# Reshaping a minibinder against a LuxR-type helix-turn-helix protein

A protein surface that mixes nonpolar side chains with charged ones poses two chemical problems at once. A binder has to cover the nonpolar groups closely, while leaving the charges either water or a polar partner. The site considered here, on an HTH luxR-type domain-containing protein from Sphingobacterium, was such a surface.

Target sequence: MPTLTKFEKLLIKKLSEGKSQREVSEELYKEGIKPNSLSSIEKYISDLRAKFGAKNMFHLGVMIGKLKV

The starting binder had 83 residues and met the site with two helices.

Starting sequence: SPLRKRIVSRFFVMGYRLYRIANKLLKRAGASGAAIELLDRFFDKQSDVFQDIFNAVLALLDKAEGKSSSKKKEEEEEEEEEE

Predicted starting complex, target first:
């Protein structure tokens, strides 16, 4: 199981709530949490896919669901 | 396109929620650990099928919207593309 940073866990939580990448960016900005730009969020999501070896975003969702933290 | 990115983000939620619902229902029904392992394998296999289905749906959506921008052959699967 890959190790998740605090920021990665936060990102996953917001995505799991059904928020778009833009909505996540806006919420992080309002909360004063960095990084919060849309491009940074997209890069972290790409990194998460790579870290888990996910074939696509659906597969990443399944893998995160298995963790069920 | 913004619509395409929204659909891709929905793929994540779908995978996450569908798996958790199925897992929870099986556990509440008393499913064995072996049955849960079969569920896990099933969802791993279905991820490939869902990719093909969603790619087809997205292609049909692009046609229906009259999409004529440069062919985006490279971002179809591992598109996750850049900002």

All structures and binding outcomes described here came from computation, not experiment. Each trial was made from, and compared with, the best design so far, called the incumbent.

1. E82Q left computed binding about the same. Position 82 lay at the far end of the binder's second helix, where neither glutamate nor its neutral counterpart held a steady contact with the target. Binder Gln51 lost its close packing against target Asn56 without evident cost, and the starting design remained the incumbent.

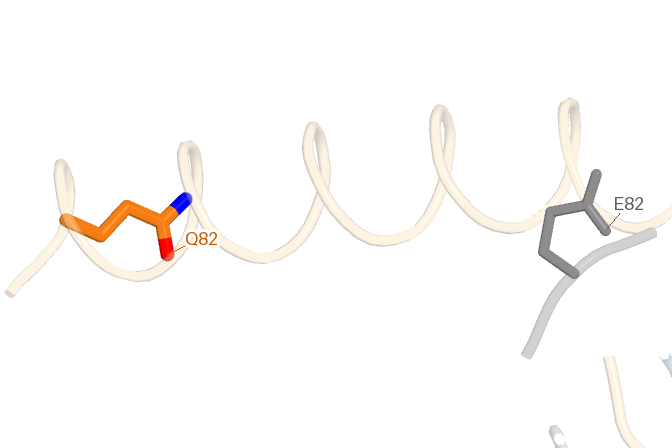
E82Q, with the old binder laid onto the new pose, the old side chain gray and the new one orange; target residues, blue in close-ups, are too distant to be drawn here. Throughout, dashed lines are the polar contacts of just the one model drawn; the text goes by what most predictions agree on, which may be fewer bonds.

2. With F12K/Y16D, computed binding went down sharply. In the incumbent's first helix, Phe12 rested among target Leu15, Met57, Leu60, Gly61 and Ile64, while Tyr16 covered target Ser16, Gly61, Ile64 and Gly65. The variant could not be placed reliably on the target. Putting charges on this largely nonpolar surface probably carried a heavy desolvation cost, though the trial did not separate the two substitutions.

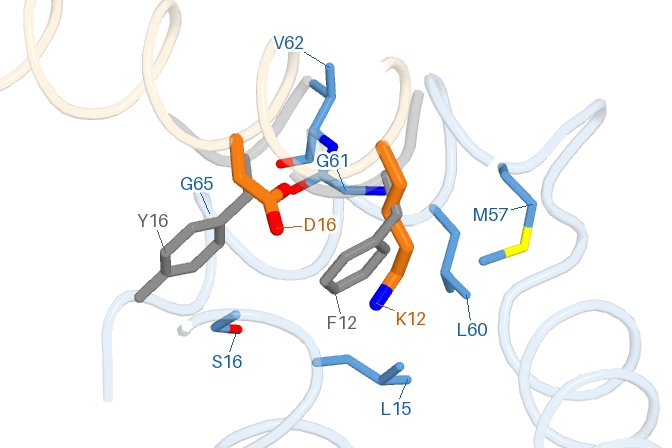
F12K/Y16D laid onto the earlier design's pose, with target Leu15, Ser16, Met57, Leu60, Gly61, Val62 and Gly65.

3. R10D/E78D made little difference to computed binding, and the pair was set aside. Binder Arg10, on the first helix, had hydrogen-bonded to the backbone of target Gly18, whereas Asp10 found no lasting partner. Position 78 had none in either form. New contacts, from binder Phe43 to target Phe58 and from binder Asp44 to target Lys55 and His59, may have offset the loss.

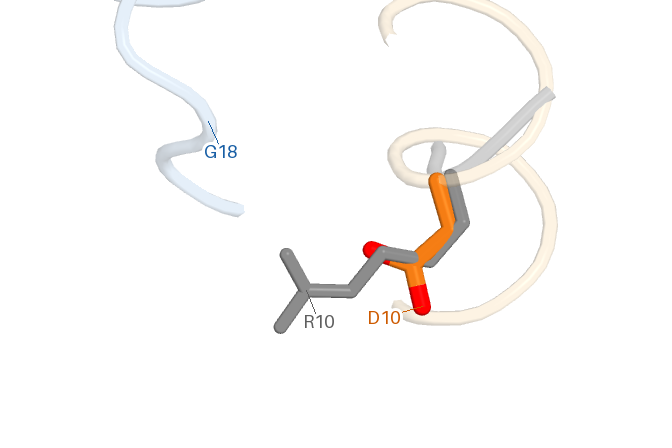
R10D beside target Gly18.

4. The modelled interface held level with E83P, so the incumbent stayed. The binder's last residue sat in a loop and did not engage the target as glutamate or proline. Proline can break a helix, but there was presumably little here to disrupt. Binder Lys5 picked up a contact with target Leu38, to no apparent benefit.

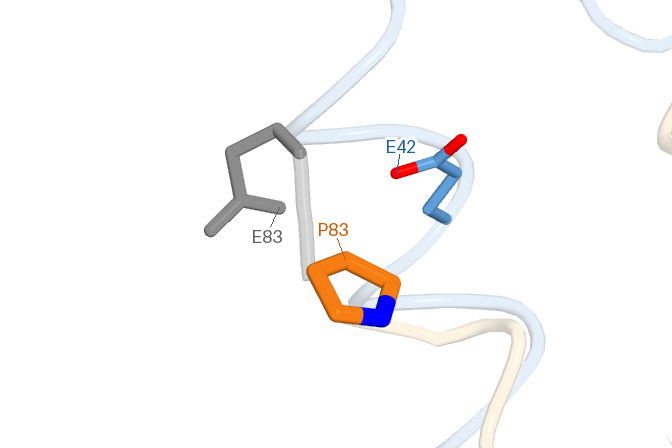
E83P, with the old binder laid onto the new pose and target Glu42 drawn.

5. Q51L/F54R made the modelled interface deteriorate. On the second helix, binder Gln51 had lain against target Asn56 and hydrogen-bonded to it. Leucine, whose side chain cannot form that bond, only grazed the asparagine. Position 54 made no stable target contact before or after. The missing hydrogen bond was a plausible cause, but the new arginine could also have contributed.

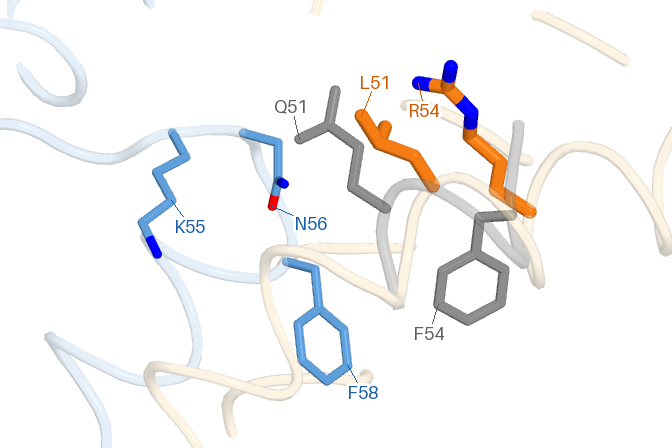
Q51L/F54R with target Lys55, Asn56 and Phe58.

6. After F50Y, computed binding was essentially unchanged, and phenylalanine was retained. Either ring at this second-helix position leaned against target Phe58. Tyrosine's hydroxyl gained no hydrogen bond to the target, which suggested that the site had room for it but little use for it.

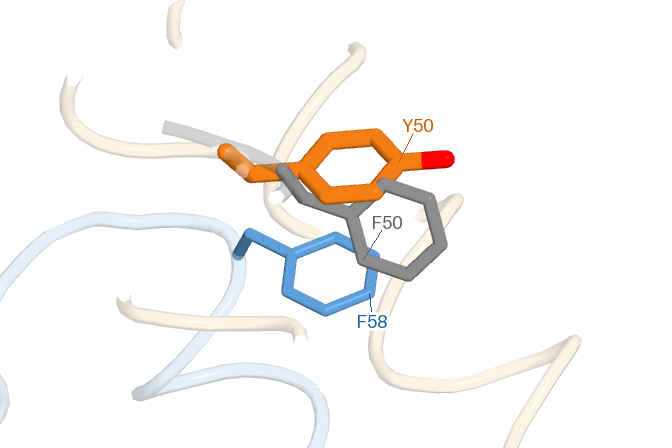
F50Y next to target Phe58.

7. S9M sent computed binding up. Binder Ser9, on the first helix, had only brushed target Ser20 and Gln21, whereas methionine settled against target Leu15 and Gln21. Its longer, flexible side chain probably extended the nonpolar patch around binder Phe12, which also touched that leucine. Elsewhere, binder Phe54 met target Phe58, and binder Arg10 lost its hydrogen bond to target Gly18. This variant became the incumbent.

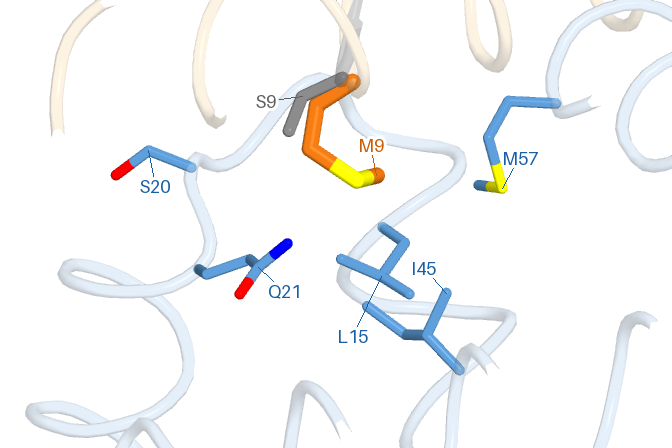
S9M among target Leu15, Ser20, Gln21, Ile45 and Met57.

8. R17K brought no appreciable change in the modelled interface and was not kept. Binder Arg17 had skimmed target Ser16, Glu17 and Gly18 from the first helix, and lysine skimmed only the serine. With the charge conserved and the contacts already marginal, there was apparently little to lose.

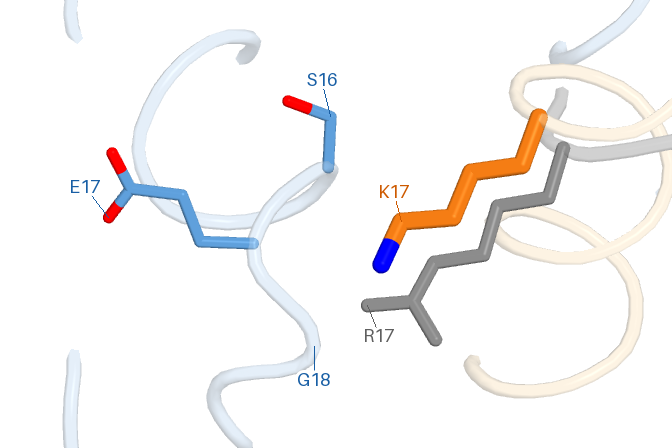
R17K near target Ser16, Glu17 and Gly18.

9. Under R10W/Y19W, the modelled interface deteriorated severely. Binder Trp10 lost the faint contact that arginine had made with target Gly18. Farther along the first helix, Tyr19 had lain across target Val62, Gly65, Lys66 and Val69, and tryptophan kept all but Val69. Binder Asp40 gained a salt bridge to target Lys66. These modest shifts did not explain so large a decline, although either bulky indole may have fitted poorly.

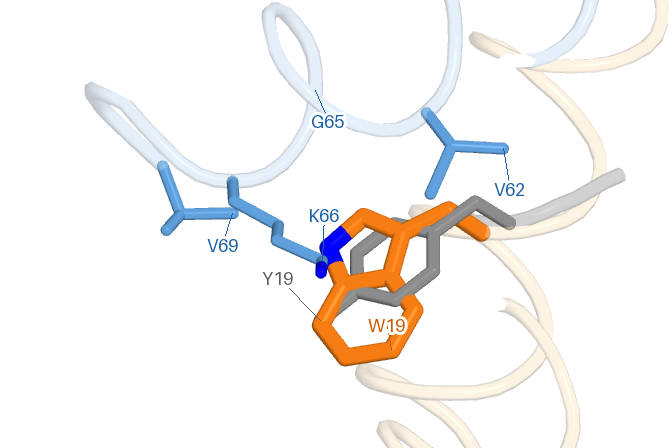
Y19W with target Val62, Gly65, Lys66 and Val69.

10. F54P took computed binding down. In this incumbent, binder Phe54 touched target Asn56 and Phe58, and proline kept neither contact. Proline also lacks the backbone amide hydrogen needed for regular helical bonding, so it may have disturbed the second helix as well as removing the ring.

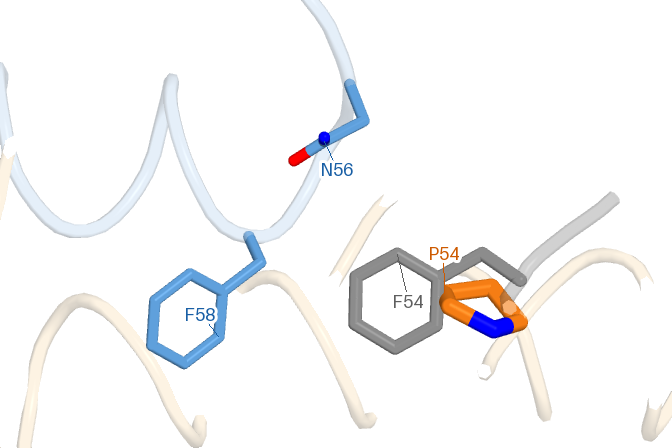
F54P with target Asn56 and Phe58.

11. The modelled interface deteriorated with F43L. Both side chains reached target Val62 from the second helix, and binder Leu18 even gained a contact with target Phe58, so the contacts gave no clear reason. One possibility was that the broad phenyl ring filled this space more completely than branched leucine.

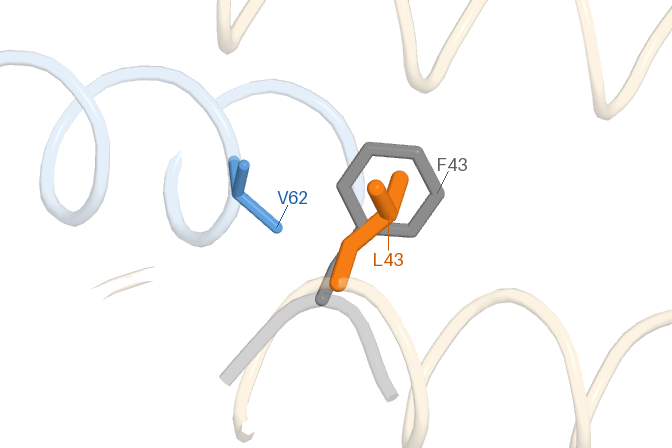
F43L beside target Val62.

12. F12D drove computed binding far down. Aspartate kept a contact with target Met57 and gained Phe58, but lost Leu15, Leu60, Gly61 and Ile64. The first helix appeared to shift, with binder Phe11 moving onto target Ile12, Leu15 and Leu60. Binder Lys5, Val8 and Met9 lost their respective contacts with target Glu42, Met57 and Leu15. This single substitution supported the inference from trial 2 that the surface beneath binder Phe12 tolerated charge poorly.

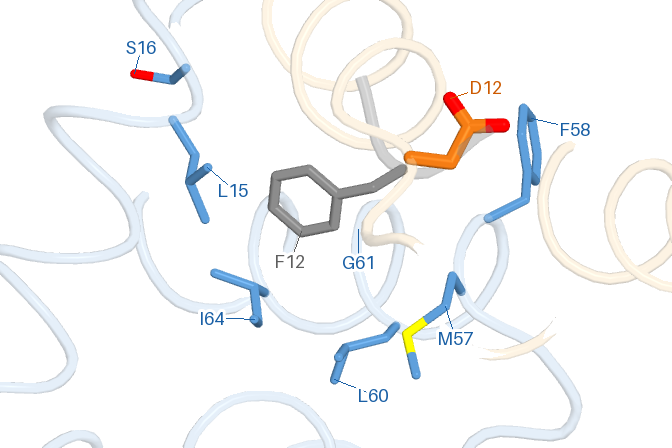
F12D among target Leu15, Ser16, Met57, Phe58, Leu60, Gly61 and Ile64.

13. With Y16L, computed binding stayed about where it was. Leucine preserved the first helix's contacts with target Ser16, Gly61 and Ile64, while giving up Gly65 and Lys68. Nonpolar coverage of the shared area therefore seemed sufficient, even without a ring or hydroxyl. As nothing was gained, the incumbent kept Tyr16.

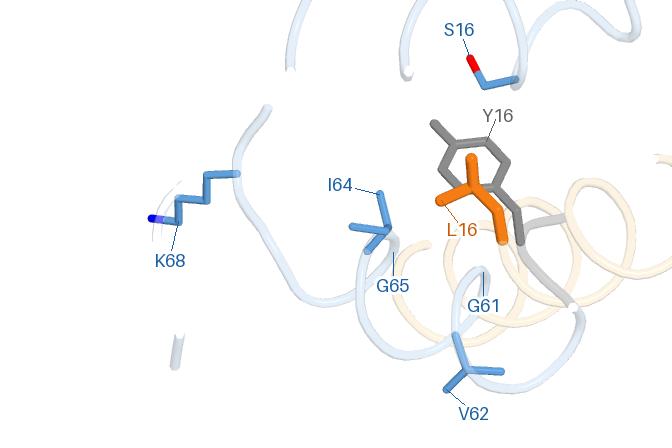
Y16L with target Ser16, Gly61, Val62, Ile64, Gly65 and Lys68.

14. R20K/D48L caused a large deterioration in the modelled interface. On the first helix, Arg20 had touched target Gly65, but lysine held no steady contact. On the second, Asp48 had formed a salt bridge with target Lys55, but leucine met target Gln21 instead, with the binder in a different pose. The charge pair may have helped to set the orientation, although neither substitution was tested alone.

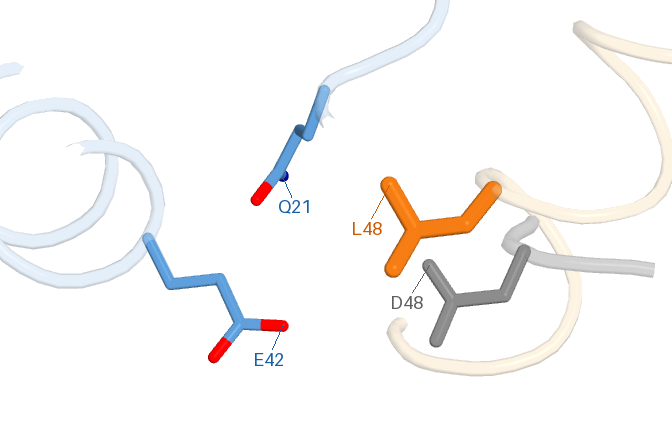
D48L, with the old binder laid onto the new pose and target Gln21 and Glu42 drawn.

15. Computed binding went down with Y19R. Binder Arg19 still lay along target Val62, Gly65 and Lys66 but, like tryptophan earlier, missed Val69. Target Lys66 switched its salt bridge from binder Asp44 to Asp40, target Phe58 exchanged binder Phe54 for Leu18, and binder Asn23 hydrogen-bonded to the backbone of target Gly65. Tyrosine's size and shape probably suited this surface better, and a positive charge beside the target lysine may have added a penalty.

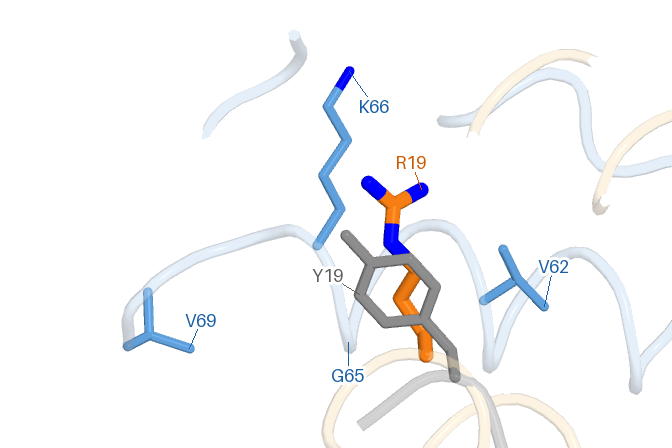
Y19R with target Val62, Gly65, Lys66 and Val69.

16. S47A/E83Q improved the modelled interface, and both substitutions entered the incumbent. On the second helix, Ala47 kept serine's backbone hydrogen bond to target Asn56 and its contact with His59, though not that with Phe58. Terminal residue 83 still had no steady partner. No new contact explained the gain. Alanine favors helices and is easier to bury than serine, making it the likelier contributor, but its effect was not isolated.

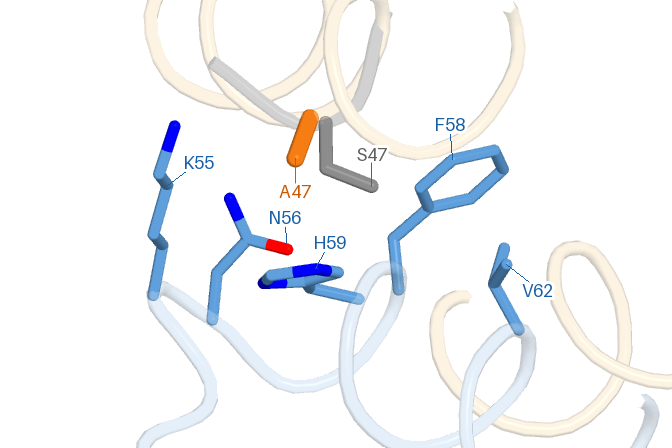
S47A among target Lys55, Asn56, Phe58, His59 and Val62.

17. V8E/D44V left computed binding roughly level, and the incumbent stood. On the first helix, Glu8 kept valine's contact with target Met57 and added a salt bridge to target Arg49. On the second, Val44 gave up aspartate's hydrogen bond to target His59 and salt bridge to Lys66, merely grazing target Lys55 and His59. Binder Asp40 took over the pairing with target Lys66, while binder Phe54 left target Phe58. Gains and losses may have cancelled.

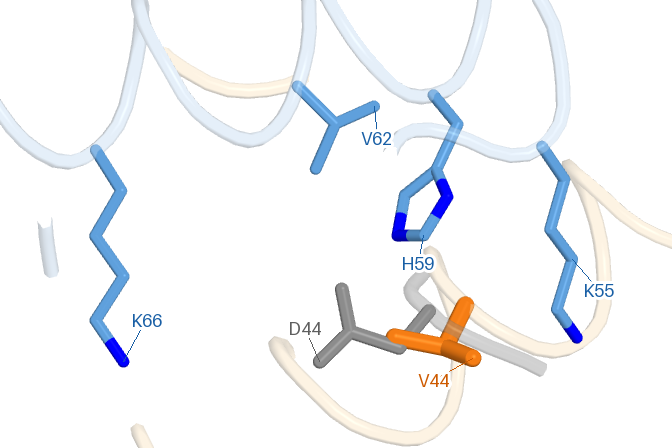
D44V with target Lys55, His59, Val62 and Lys66.

18. With V8E/D44V/F50M, computed binding went up, and all three substitutions were carried forward. Binder Glu8 touched target Met57, this time without the salt bridge, and binder Val44 again only grazed target Lys55 and His59. Binder Asp40 paired with target Lys66, and binder Lys5 and Arg20 gained packing against target Glu42 and Val69, respectively. Binder Asp48 and Phe54 lost packing against target Lys55 and Phe58. Only F50M distinguished this variant from that of trial 17, so it made the difference in this background. Met50 touched target Phe58 just as phenylalanine and tyrosine had, leaving the reason uncertain, but a flexible thioether may have fitted the target's ring better than either rigid aromatic.

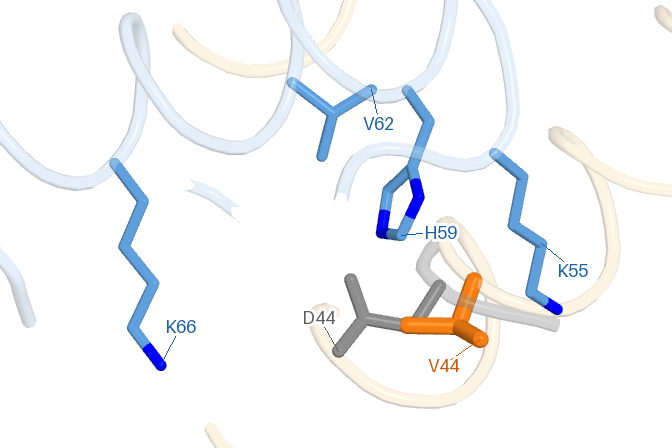
D44V in the V8E/D44V/F50M variant, with target Lys55, His59, Val62 and Lys66.

The best design overall came from trial 18 and carried V8E/S9M/D44V/S47A/F50M/E83Q. Its computed binding was far above that of the start, and its interface was predicted with confidence.

Final sequence: SPLRKRIEMRFFVMGYRLYRIANKLLKRAGASGAAIELLDRFFVKQADVMQDIFNAVLALLDKAEGKSSSKKKEEEEEEEEEQ

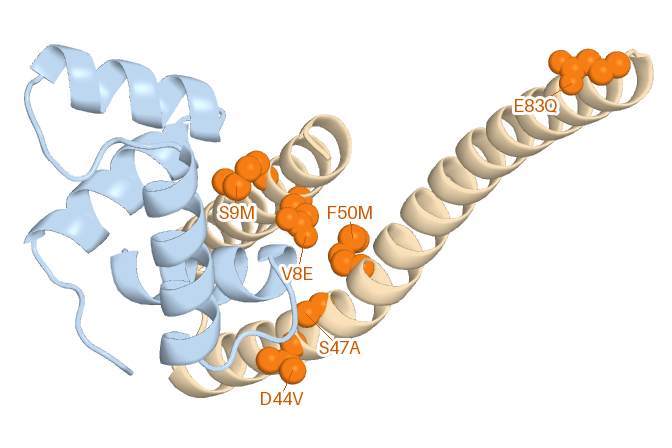
The whole final complex, with the target pale blue, the binder pale orange and the side chains that differ from the start shown as orange spheres.

On the binder's first helix, the predictions favored nonpolar coverage: Phe12 among target Leu15, Met57, Leu60 and Gly61, with Met9 reaching target Leu15 and Gln21. Position 16 accepted tyrosine or leucine. At position 19, over target Val62, Gly65 and Lys66, tyrosine fared better than arginine, or than tryptophan introduced alongside R10W.

On the second helix, they favored surrounding target Phe58 with a phenyl ring at 43, a small residue at 47 and flexible methionine at 50, the last two adopted alongside other substitutions. The best model also supplied polar partners, with binder Asp40, Asp48 and Gln51 facing target Lys66, Lys55 and Asn56, respectively.

The predictions were largely indifferent to the substitutions tried alone at the binder's tail. They disfavored charge at position 12, leucine at 43 and proline at 54, as well as paired substitutions that took the polar partner away from target Lys55 or Asn56.